# A Nanobody on a DUF1934 Domain Protein: A Case Study in Interface Chemistry

The target is a DUF1934 domain-containing protein from Bacillota, and the binder is a nanobody. Every structure here is a computer prediction, and every effect is judged from the predicted interface, not measured. Residues are numbered sequentially along each chain.

Target: MLMISGDSMKKHIVVKQKHLYTGERNLMFEGKAFFSNTDGCIRLSYTEGHSDTQVSVEAGEDELRITRDGEIITRLSFRHQLETTGSLLSEFGTIDIGVFTHKYIKKENIIAIEYDILSGGEVTDGYRILWIIKEEQA

Starting nanobody: EVQLVESGGGLVQAGESLRLSCAASGSISKYDLVGWYRQPPGKQREGVAAIFLHVFIKYAESVKGRFAISKANAKNTVYLQMNSLRPEDTAVYYCKVGNYLSKYWGQGTQVTVSS

Co-folded model of the target and the binder:
């Protein structure tokens, strides 16, 4: 987890989640986030829901990385059409999390991932997460 | 927001079993942390068992093989099956659910295991 430098700016973002198999939709975050875009890598940093969960997103050309740092620390990475291994650290120890990414889309104002969570090689859940990055809101 | 109410505690003898239930006032399917915690007399609250990301189950070392956590989303209920109970399992047991927005705790249920 890295702090964004003083050269970053704040932008309004909306973060939406859809559960692929139940259809349940959630608004994960709406508000101001630190934003930078250096050499095609978009970085977002924001605090979710309550003050103890810091989210860091690094969206590169071929890989997106998320760290969620709260009571539980999760680190996931996403690569289009590939399986990756992430981690969850809790008071019960570390859990390795299998992730298969169906889609990774990065455009100027939109970042999206669609992925499955794997346990024992089998799909157990799936999500679509959409980051909408708004220009200065008039 | 959800309210959690634990039940199923009581006084039992060592070696016996109990099943704790945690009834939620609303849907629990949206929480990616569902767990049981306990506070032994004179000690800090400690984790007992948890389900992470709906599917990854973890147990405290001291209860592995004896306790089993489960949930029934359709009933908005979390369970803890406690087998082969020992005096050191004596504690107030708490249910917890959480996600990216919020964390909720139950009020607790007393489990007392006599030797």
């Amino acid at each position: 987890m890295l702090m964004i430098s003083g050269d970053s700016m704040k932008k309004h973002i909306v973060v939406k989640q859809k559960h692929l198999y139940t259809g349940e939709r959630n608004l994960m975050f709406e508000g101001k986030a630190f934003f930078s875009n250096t050499d095609g890598c978009i970085r977002l940093s924001y605090t979710e829901g309550h003050s103890d969960t810091q989210v860091s997103v690094e969206a590169g050309e071929d890989e997106l990385r998320i760290t969620r740092d709260g009571e539980i620390i999760t680190r996931l990475s996403f690569r289009h059409q590939l399986e990756t291994t992430g981690s969850l650290l809790s008071e019960f120890g570390t859990i390795d999390i299998g992730v298969f990414t169906h889609k990774y889309i990065k455009k100027e104002n939109i970042i999206a991932i669609e992925y499955d969570i794997l346990s024992g090689g089998e799909v157990t859940d799936g999500y679509r997460i959409l980051w909408i990055i708004k220009e200065e809101q008039a | 927001e959800v309210q959690l109410v634990e039940s199923g505690g009581g006084l039992v003898q060592a070696g016996e079993s109990l099943r704790l239930s945690c009834a939620a006032s609303g849907s629990i399917s949206k929480y990616d942390l569902v767990g049981w915690y306990r506070q032994p007399p004179g000690k800090q609250r400690e984790g007992v068992a948890a389900i992470f990301l709906h599917v990854f189950i973890k147990y405290a070392e001291s209860v592995k093989g004896r306790f089993a956590i489960s949930k029934a989303n359709a009933k908005n209920t979390v369970y803890l099956q406690m087998n082969s109970l020992r005096p050191e399992d004596t504690a107030v047991y708490y249910c917890k659910v959480g996600n990216y927005l919020s964390k909720y705790w139950g009020q607790g249920t007393q489990v007392t295991v006599s030797s």

In the starting model, the nanobody lays its CDR2 across the target's β-strands. Binder residues A50, F52, L53, F56 and K58 cover a largely greasy surface built from the target's I72, L88, F92, I95 and I97. To one side, in CDR3, the binder's K96 and K103 form salt bridges with the target's E71, while Y100 rests on M28 and hydrogen-bonds to the backbone of L27. The binder's framework residue G47 adds a backbone hydrogen bond to E91. The site is thus a hydrophobic centre with charged and polar edges.

## 1. L53Y

The sequence containing L53Y is predicted to bind the target more tightly than the starting design, and it becomes the best design so far. Binder residue 53 lies in CDR2, where leucine touches the target's L88 and I97. Tyrosine keeps both contacts and extends to I117 and D125. Nearby, the binder's D32 now hydrogen-bonds to the target's Y127, although it also sits close to D125, a like charge. The likely benefit is size: a larger aromatic side chain covers more of this surface.

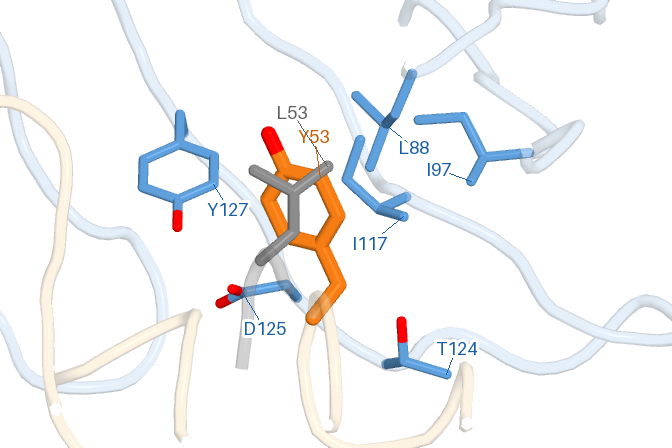
Close-up of L53Y, with the old side chain in gray, the new one in orange and the target's L88, I97, I117, T124, D125 and Y127 in blue. The close-ups each come from a single predicted structure, whose polar contacts are dashed; the text goes by what most predictions agree on, which may be fewer bonds.

## 2. A50G/F56S

For binding to the target, A50G/F56S is predicted to be severely harmful, so the best design so far stands. Both substitutions are in CDR2. Before them, the binder's A50 sits against the target's F92, and F56 covers I95, I97 and S119. Afterwards the model finds no placement it can trust, so no new contacts can be read. Both changes trim nonpolar side chains facing a nonpolar surface, which may explain the loss, but the pair cannot be separated.

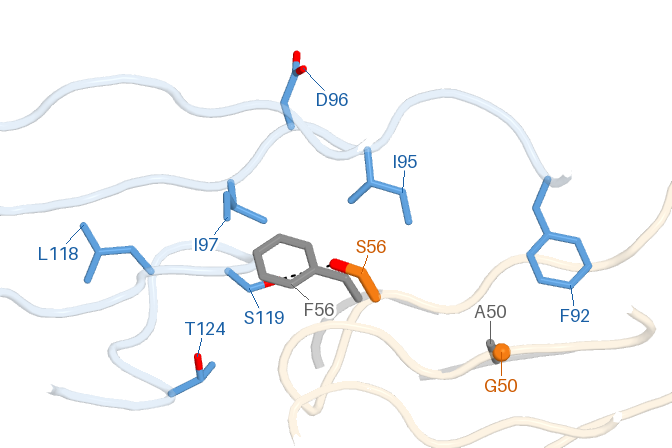
Close-up of A50G and F56S near the target's F92, I95, I97, S119 and T124.

## 3. H54T/Y100L

Annotation for H54T/Y100L: predicted to be strongly affinity-reducing. The mutant is not carried forward. In CDR2, the binder's T54 keeps the hydrogen bond to the target's D125 but loses the histidine's packing there. In CDR3, L100 keeps its backbone hydrogen bond to R68 and leans on R68 and L76. Elsewhere, D32 loses its hydrogen bond to Y127, and Y53 its contact with D125. The smaller threonine plausibly covers D125 less well, though Y100L may share the blame.

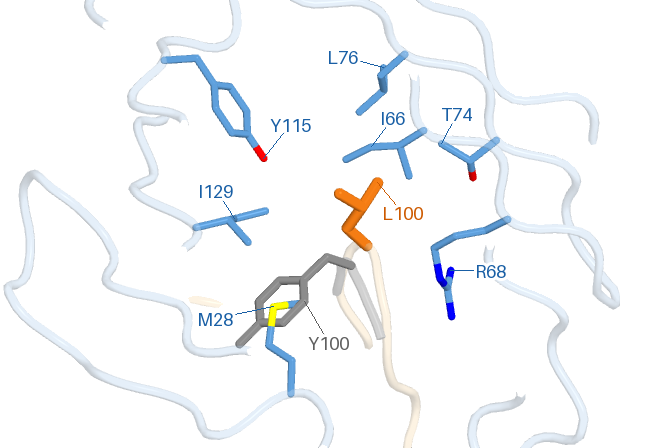
Close-up of Y100L, with the old binder laid onto the new pose, near the target's M28, R68, T74 and L76.

## 4. F56K/K96H

The F56K/K96H mutant should, by prediction, bind the target less avidly than the best design so far, which is retained. In CDR2, the binder's K56 still touches the target's I95 and hydrogen-bonds to the backbone of D96, but the contacts with I97 and S119 disappear. In CDR3, replacing K96 with histidine removes the salt bridge to E71, leaving only a marginal contact. Losing a dependable positive charge opposite an acid is a reasonable explanation, but F56K may contribute too.

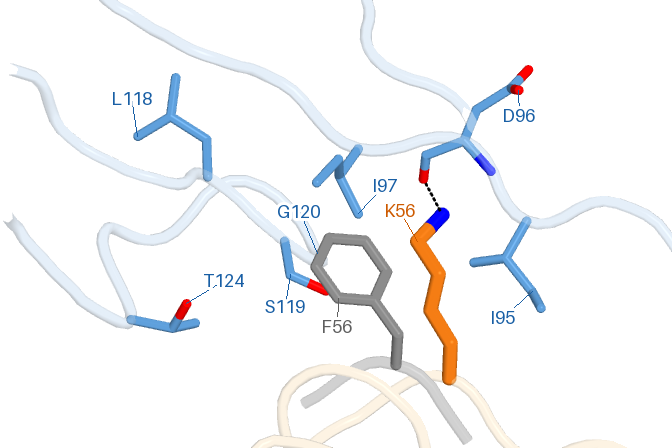
Close-up of F56K near the target's I95, D96, I97, S119 and T124.

## 5. H54N/N99D/Y100N

The sequence containing H54N/N99D/Y100N is predicted to bind the target more loosely, and the best design so far is kept. The binder's N54, in CDR2, retains the hydrogen bond to the target's D125 without the histidine's packing. In CDR3, residue 99 has no steady partner before or after. N100 settles on M28 and R68, and its backbone bonds to S51 instead of R68. The D32 bond to Y127 is also lost. Three simultaneous changes leave the cause open.

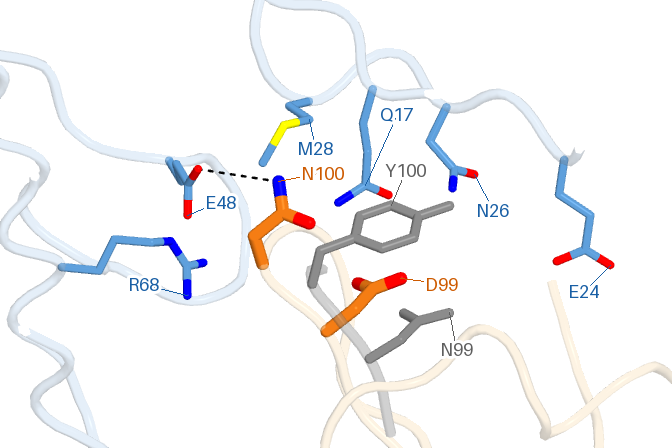
Close-up of N99D and Y100N near the target's Q17, E24, N26, M28, E48 and R68.

## 6. S102H

For binding to the target, S102H is predicted to be inconsequential, and the best design so far is unchanged. This CDR3 position of the binder makes no steady contact with the target, as serine or as histidine. A side chain that meets nothing on the target has little direct means of altering the interface, which fits the result.

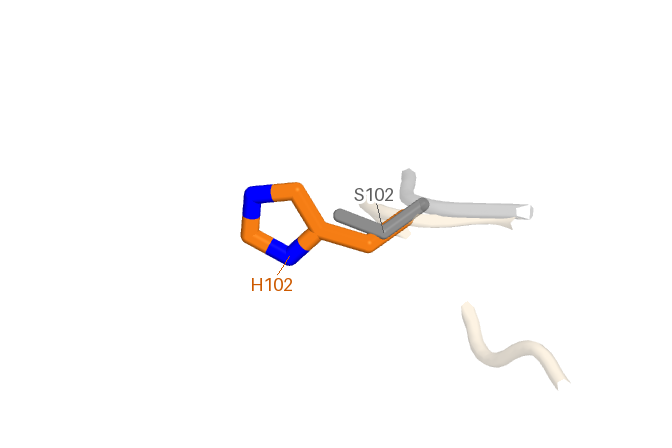
Close-up of S102H, with no target residue close enough to be drawn.

## 7. Y53R/Y59W

Annotation for Y53R/Y59W: predicted to be strongly affinity-reducing. The mutant is set aside. Both positions are in the binder's CDR2. Y53 covers the target's L88, I97, I117 and D125, whereas Y59 only grazes F92. With both replaced, the model offers no reliable pose. Arginine's charge is probably costly against the three aliphatic residues, even with D125 nearby, but the effect of Y59W cannot be excluded.

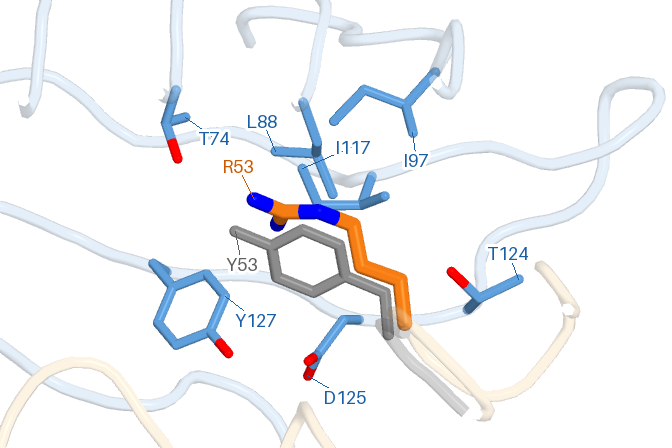
Close-up of Y53R, with the variant laid onto the earlier design's pose, near the target's L88, I97, I117, D125 and Y127.

## 8. F52Y/Y53F/F56L

The F52Y/Y53F/F56L mutant should, by prediction, bind the target far less avidly than the best design so far, which remains in place. All three substitutions are in the binder's CDR2, and much of the packing survives. Y52 even gains a hydrogen bond to the target's S90, and L56 still covers I95, I97 and S119. F53, however, no longer touches D125, and in CDR3 the backbone bond from Y100 to R68 and the contact of L101 with M28 vanish. These losses fit the direction of the result, but do not clearly account for its size.

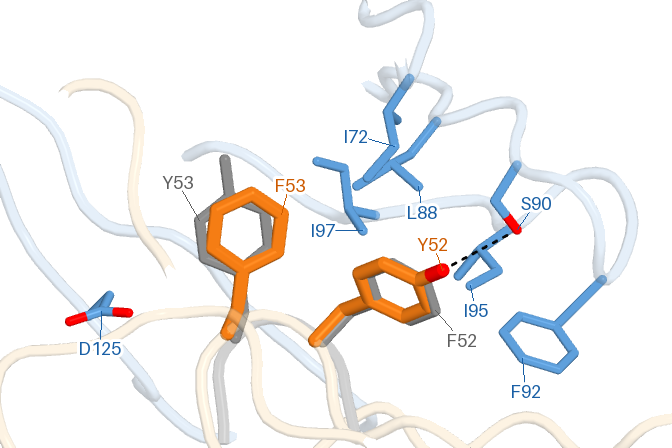
Close-up of F52Y and Y53F near the target's I72, L88, S90, F92, I95, I97 and D125.

## 9. K30T/V55I

The sequence containing K30T/V55I is predicted to bind the target more loosely, so it is not adopted. In CDR1, the binder's K30 lies against the target's E24, while T30 scarcely reaches it. In CDR2, I55 touches T124 just as V55 does. Contacts from D32 to Y127 and from Y53 to D125 are lost as well. Removing a positive charge beside an acidic residue is the simplest explanation, though V55I is not cleared.

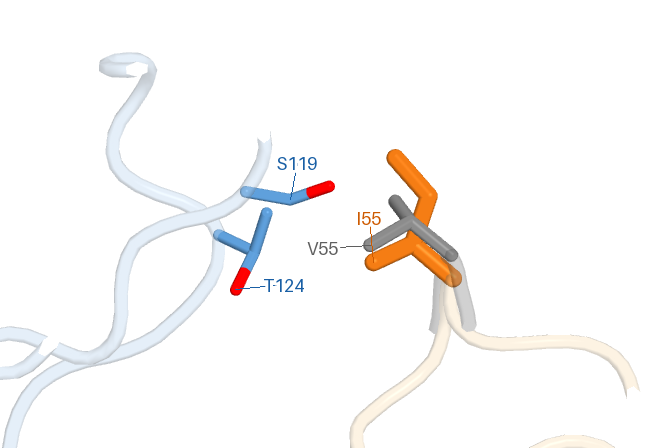
Close-up of V55I near the target's S119 and T124.

## 10. Y53W/H54F

For binding to the target, Y53W/H54F is predicted to be severely harmful, and the best design so far stays. These neighbours in the binder's CDR2 both meet the target's D125: Y53 by packing, H54 by packing and a hydrogen bond. The mutant has no trustworthy modelled pose. Phenylalanine cannot replace the histidine's side-chain hydrogen bond, a plausible part of the problem, but the bulkier tryptophan could be equally responsible.

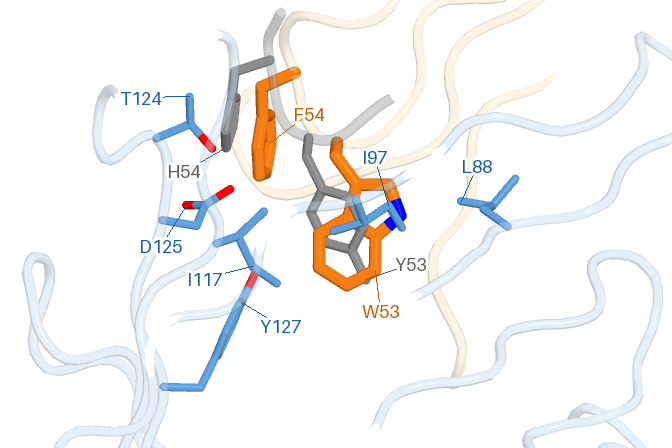
Close-up of Y53W and H54F near the target's L88, I97, I117, T124, D125 and Y127.

## 11. Y100N/S102H

Annotation for Y100N/S102H: predicted to be affinity-enhancing. This mutant becomes the best design so far. In CDR3, the binder's N100 gives up the tyrosine's backbone bond to the target's R68 but packs against that residue, and L101 gains contact with H50. H102 still meets nothing. Since S102H alone is neutral in the same background, the gain points to Y100N, or to the two together. Asparagine's small polar side chain may suit this polar edge better.

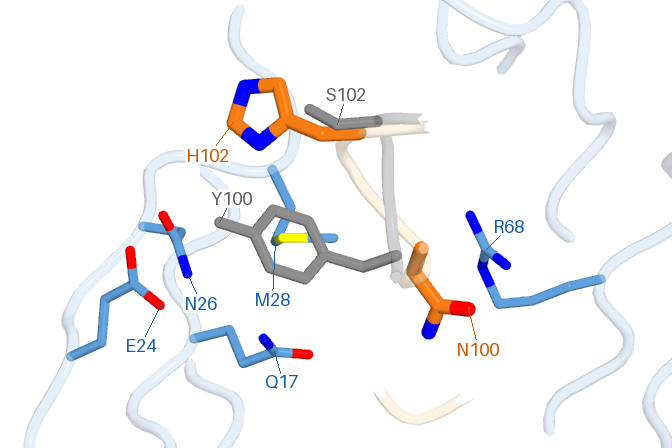
Close-up of Y100N and S102H near the target's Q17, E24, N26, M28 and R68.

## 12. S29L/K58Q

The S29L/K58Q mutant should, by prediction, bind the target more avidly than the best design so far, and it takes that place. In CDR1, the binder's L29 makes only slight contact with the target's H19 and T22. In CDR2, Q58 packs on F92 and I95, exactly as K58 does. The contacts therefore explain little. Perhaps a neutral glutamine rests more easily on these nonpolar residues than a charged lysine, but the two substitutions are not separated.

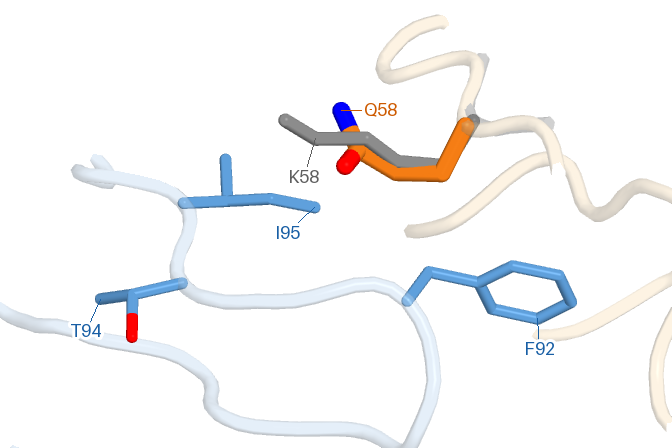
Close-up of K58Q near the target's F92, T94 and I95.

## 13. Y53F/H54Q/N100Y

The sequence containing Y53F/H54Q/N100Y is predicted to bind the target much more loosely, and the best design so far is retained. In CDR3, the binder's Y100 gains contacts with the target's Q17, N26 and M28. In CDR2, though, F53 loses D125 and its backbone bond to T124, and Q54 hardly reaches D125. The weakened grip around D125 may outweigh the CDR3 gains, although no single change can be blamed.

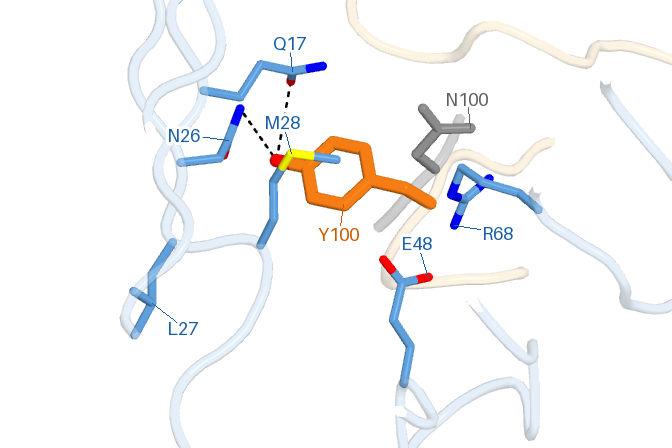
Close-up of N100Y near the target's Q17, N26, M28, E48 and R68.

## 14. V55S/Q58N

For binding to the target, V55S/Q58N is predicted to be severely harmful, so it is dropped. Both positions are in the binder's CDR2. S55 still touches the target's T124 and adds a hydrogen bond to S119; N58 still packs on F92 and I95. The one listed loss is the hydrogen bond from H54 to D125. That seems too little to explain so large a drop, and the contacts leave the cause unclear.

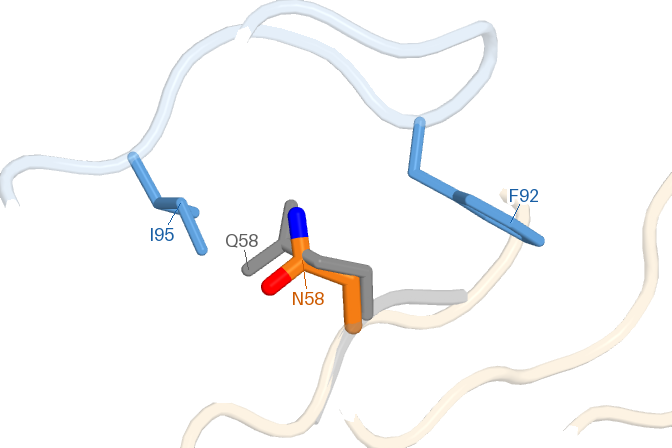
Close-up of Q58N near the target's F92 and I95.

## 15. F56N

Annotation for F56N: predicted to be affinity-neutral. The best design so far keeps its phenylalanine. In CDR2, the binder's N56 still packs on the target's I95 but leaves S119, which V55 picks up. H54 shifts from D125 to T124, and F52 loses I72. Neighbouring residues may compensate for the smaller side chain, so F56 appears less essential by itself than its greasy surroundings suggest.

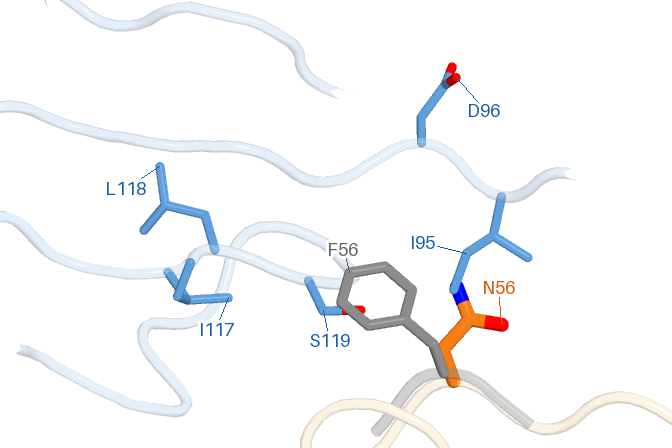
Close-up of F56N near the target's I95, D96, I117, L118 and S119.

## 16. D32L/L33E/G98M

The D32L/L33E/G98M mutant should, by prediction, bind the target more avidly than the best design so far, which it replaces. In CDR1, L32 removes the binder's acid from beside the target's D125, at the cost of the hydrogen bond to Y127. E33, like L33, only brushes I72. In CDR3, M98 gains packing on E71 and I72, where glycine had no steady contact. Relief of like-charge repulsion and the added methionine surface are both plausible contributors, but they are not separated.

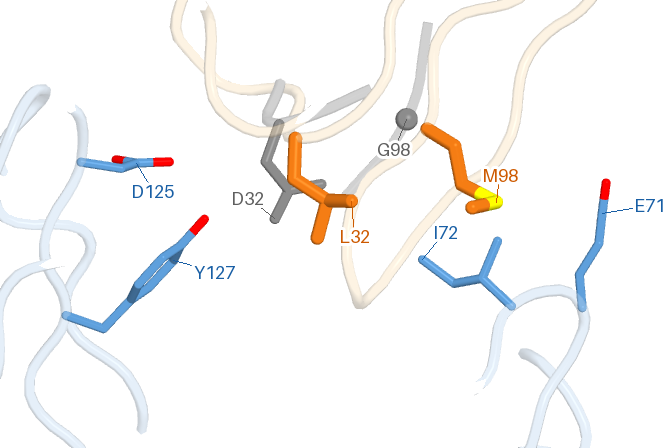
Close-up of D32L and G98M near the target's E71, I72, D125 and Y127.

## The final design

This last mutant is the overall best, predicted to be far better than the starting design. It carries S29L, D32L, L33E, L53Y, K58Q, G98M, Y100N and S102H.

Final nanobody: EVQLVESGGGLVQAGESLRLSCAASGSILKYLEVGWYRQPPGKQREGVAAIFYHVFIQYAESVKGRFAISKANAKNTVYLQMNSLRPEDTAVYYCKVMNNLHKYWGQGTQVTVSS

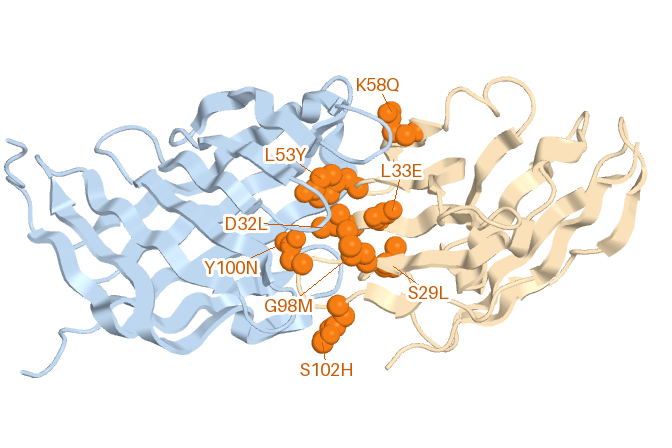
The whole final complex, with the target in pale blue, the binder in pale orange and the side chains that differ from the start as orange spheres.

## What this target wants from a binder

The predictions favor a CDR2 that covers the strands with mostly nonpolar side chains. Binder residues A50 and F52 serve the surface around F92, L88 and I95. Position 53 favors tyrosine, which spans L88, I97, I117 and D125; arginine, phenylalanine and tryptophan appear only in losing combinations. H54 beside D125 is also best kept, since threonine, asparagine, glutamine and phenylalanine all coincide with losses. The same caution applies to V55. Position 56 is more forgiving: asparagine alone is neutral, while serine, lysine and leucine fail only in company. Glutamine is acceptable at 58.

At the edges, charge matters. Lysines at 96 and 103 pair with E71, and K30 pairs with E24, so positive side chains are favored there. An acid at position 32, near D125, is best avoided. In CDR3, asparagine at 100 suits the polar surroundings of R68, and methionine at 98 is a promising addition beside I72. Position 102 appears free to vary between serine and histidine. Most of these lessons rest on substitutions made together, so single mutants would be the natural next test.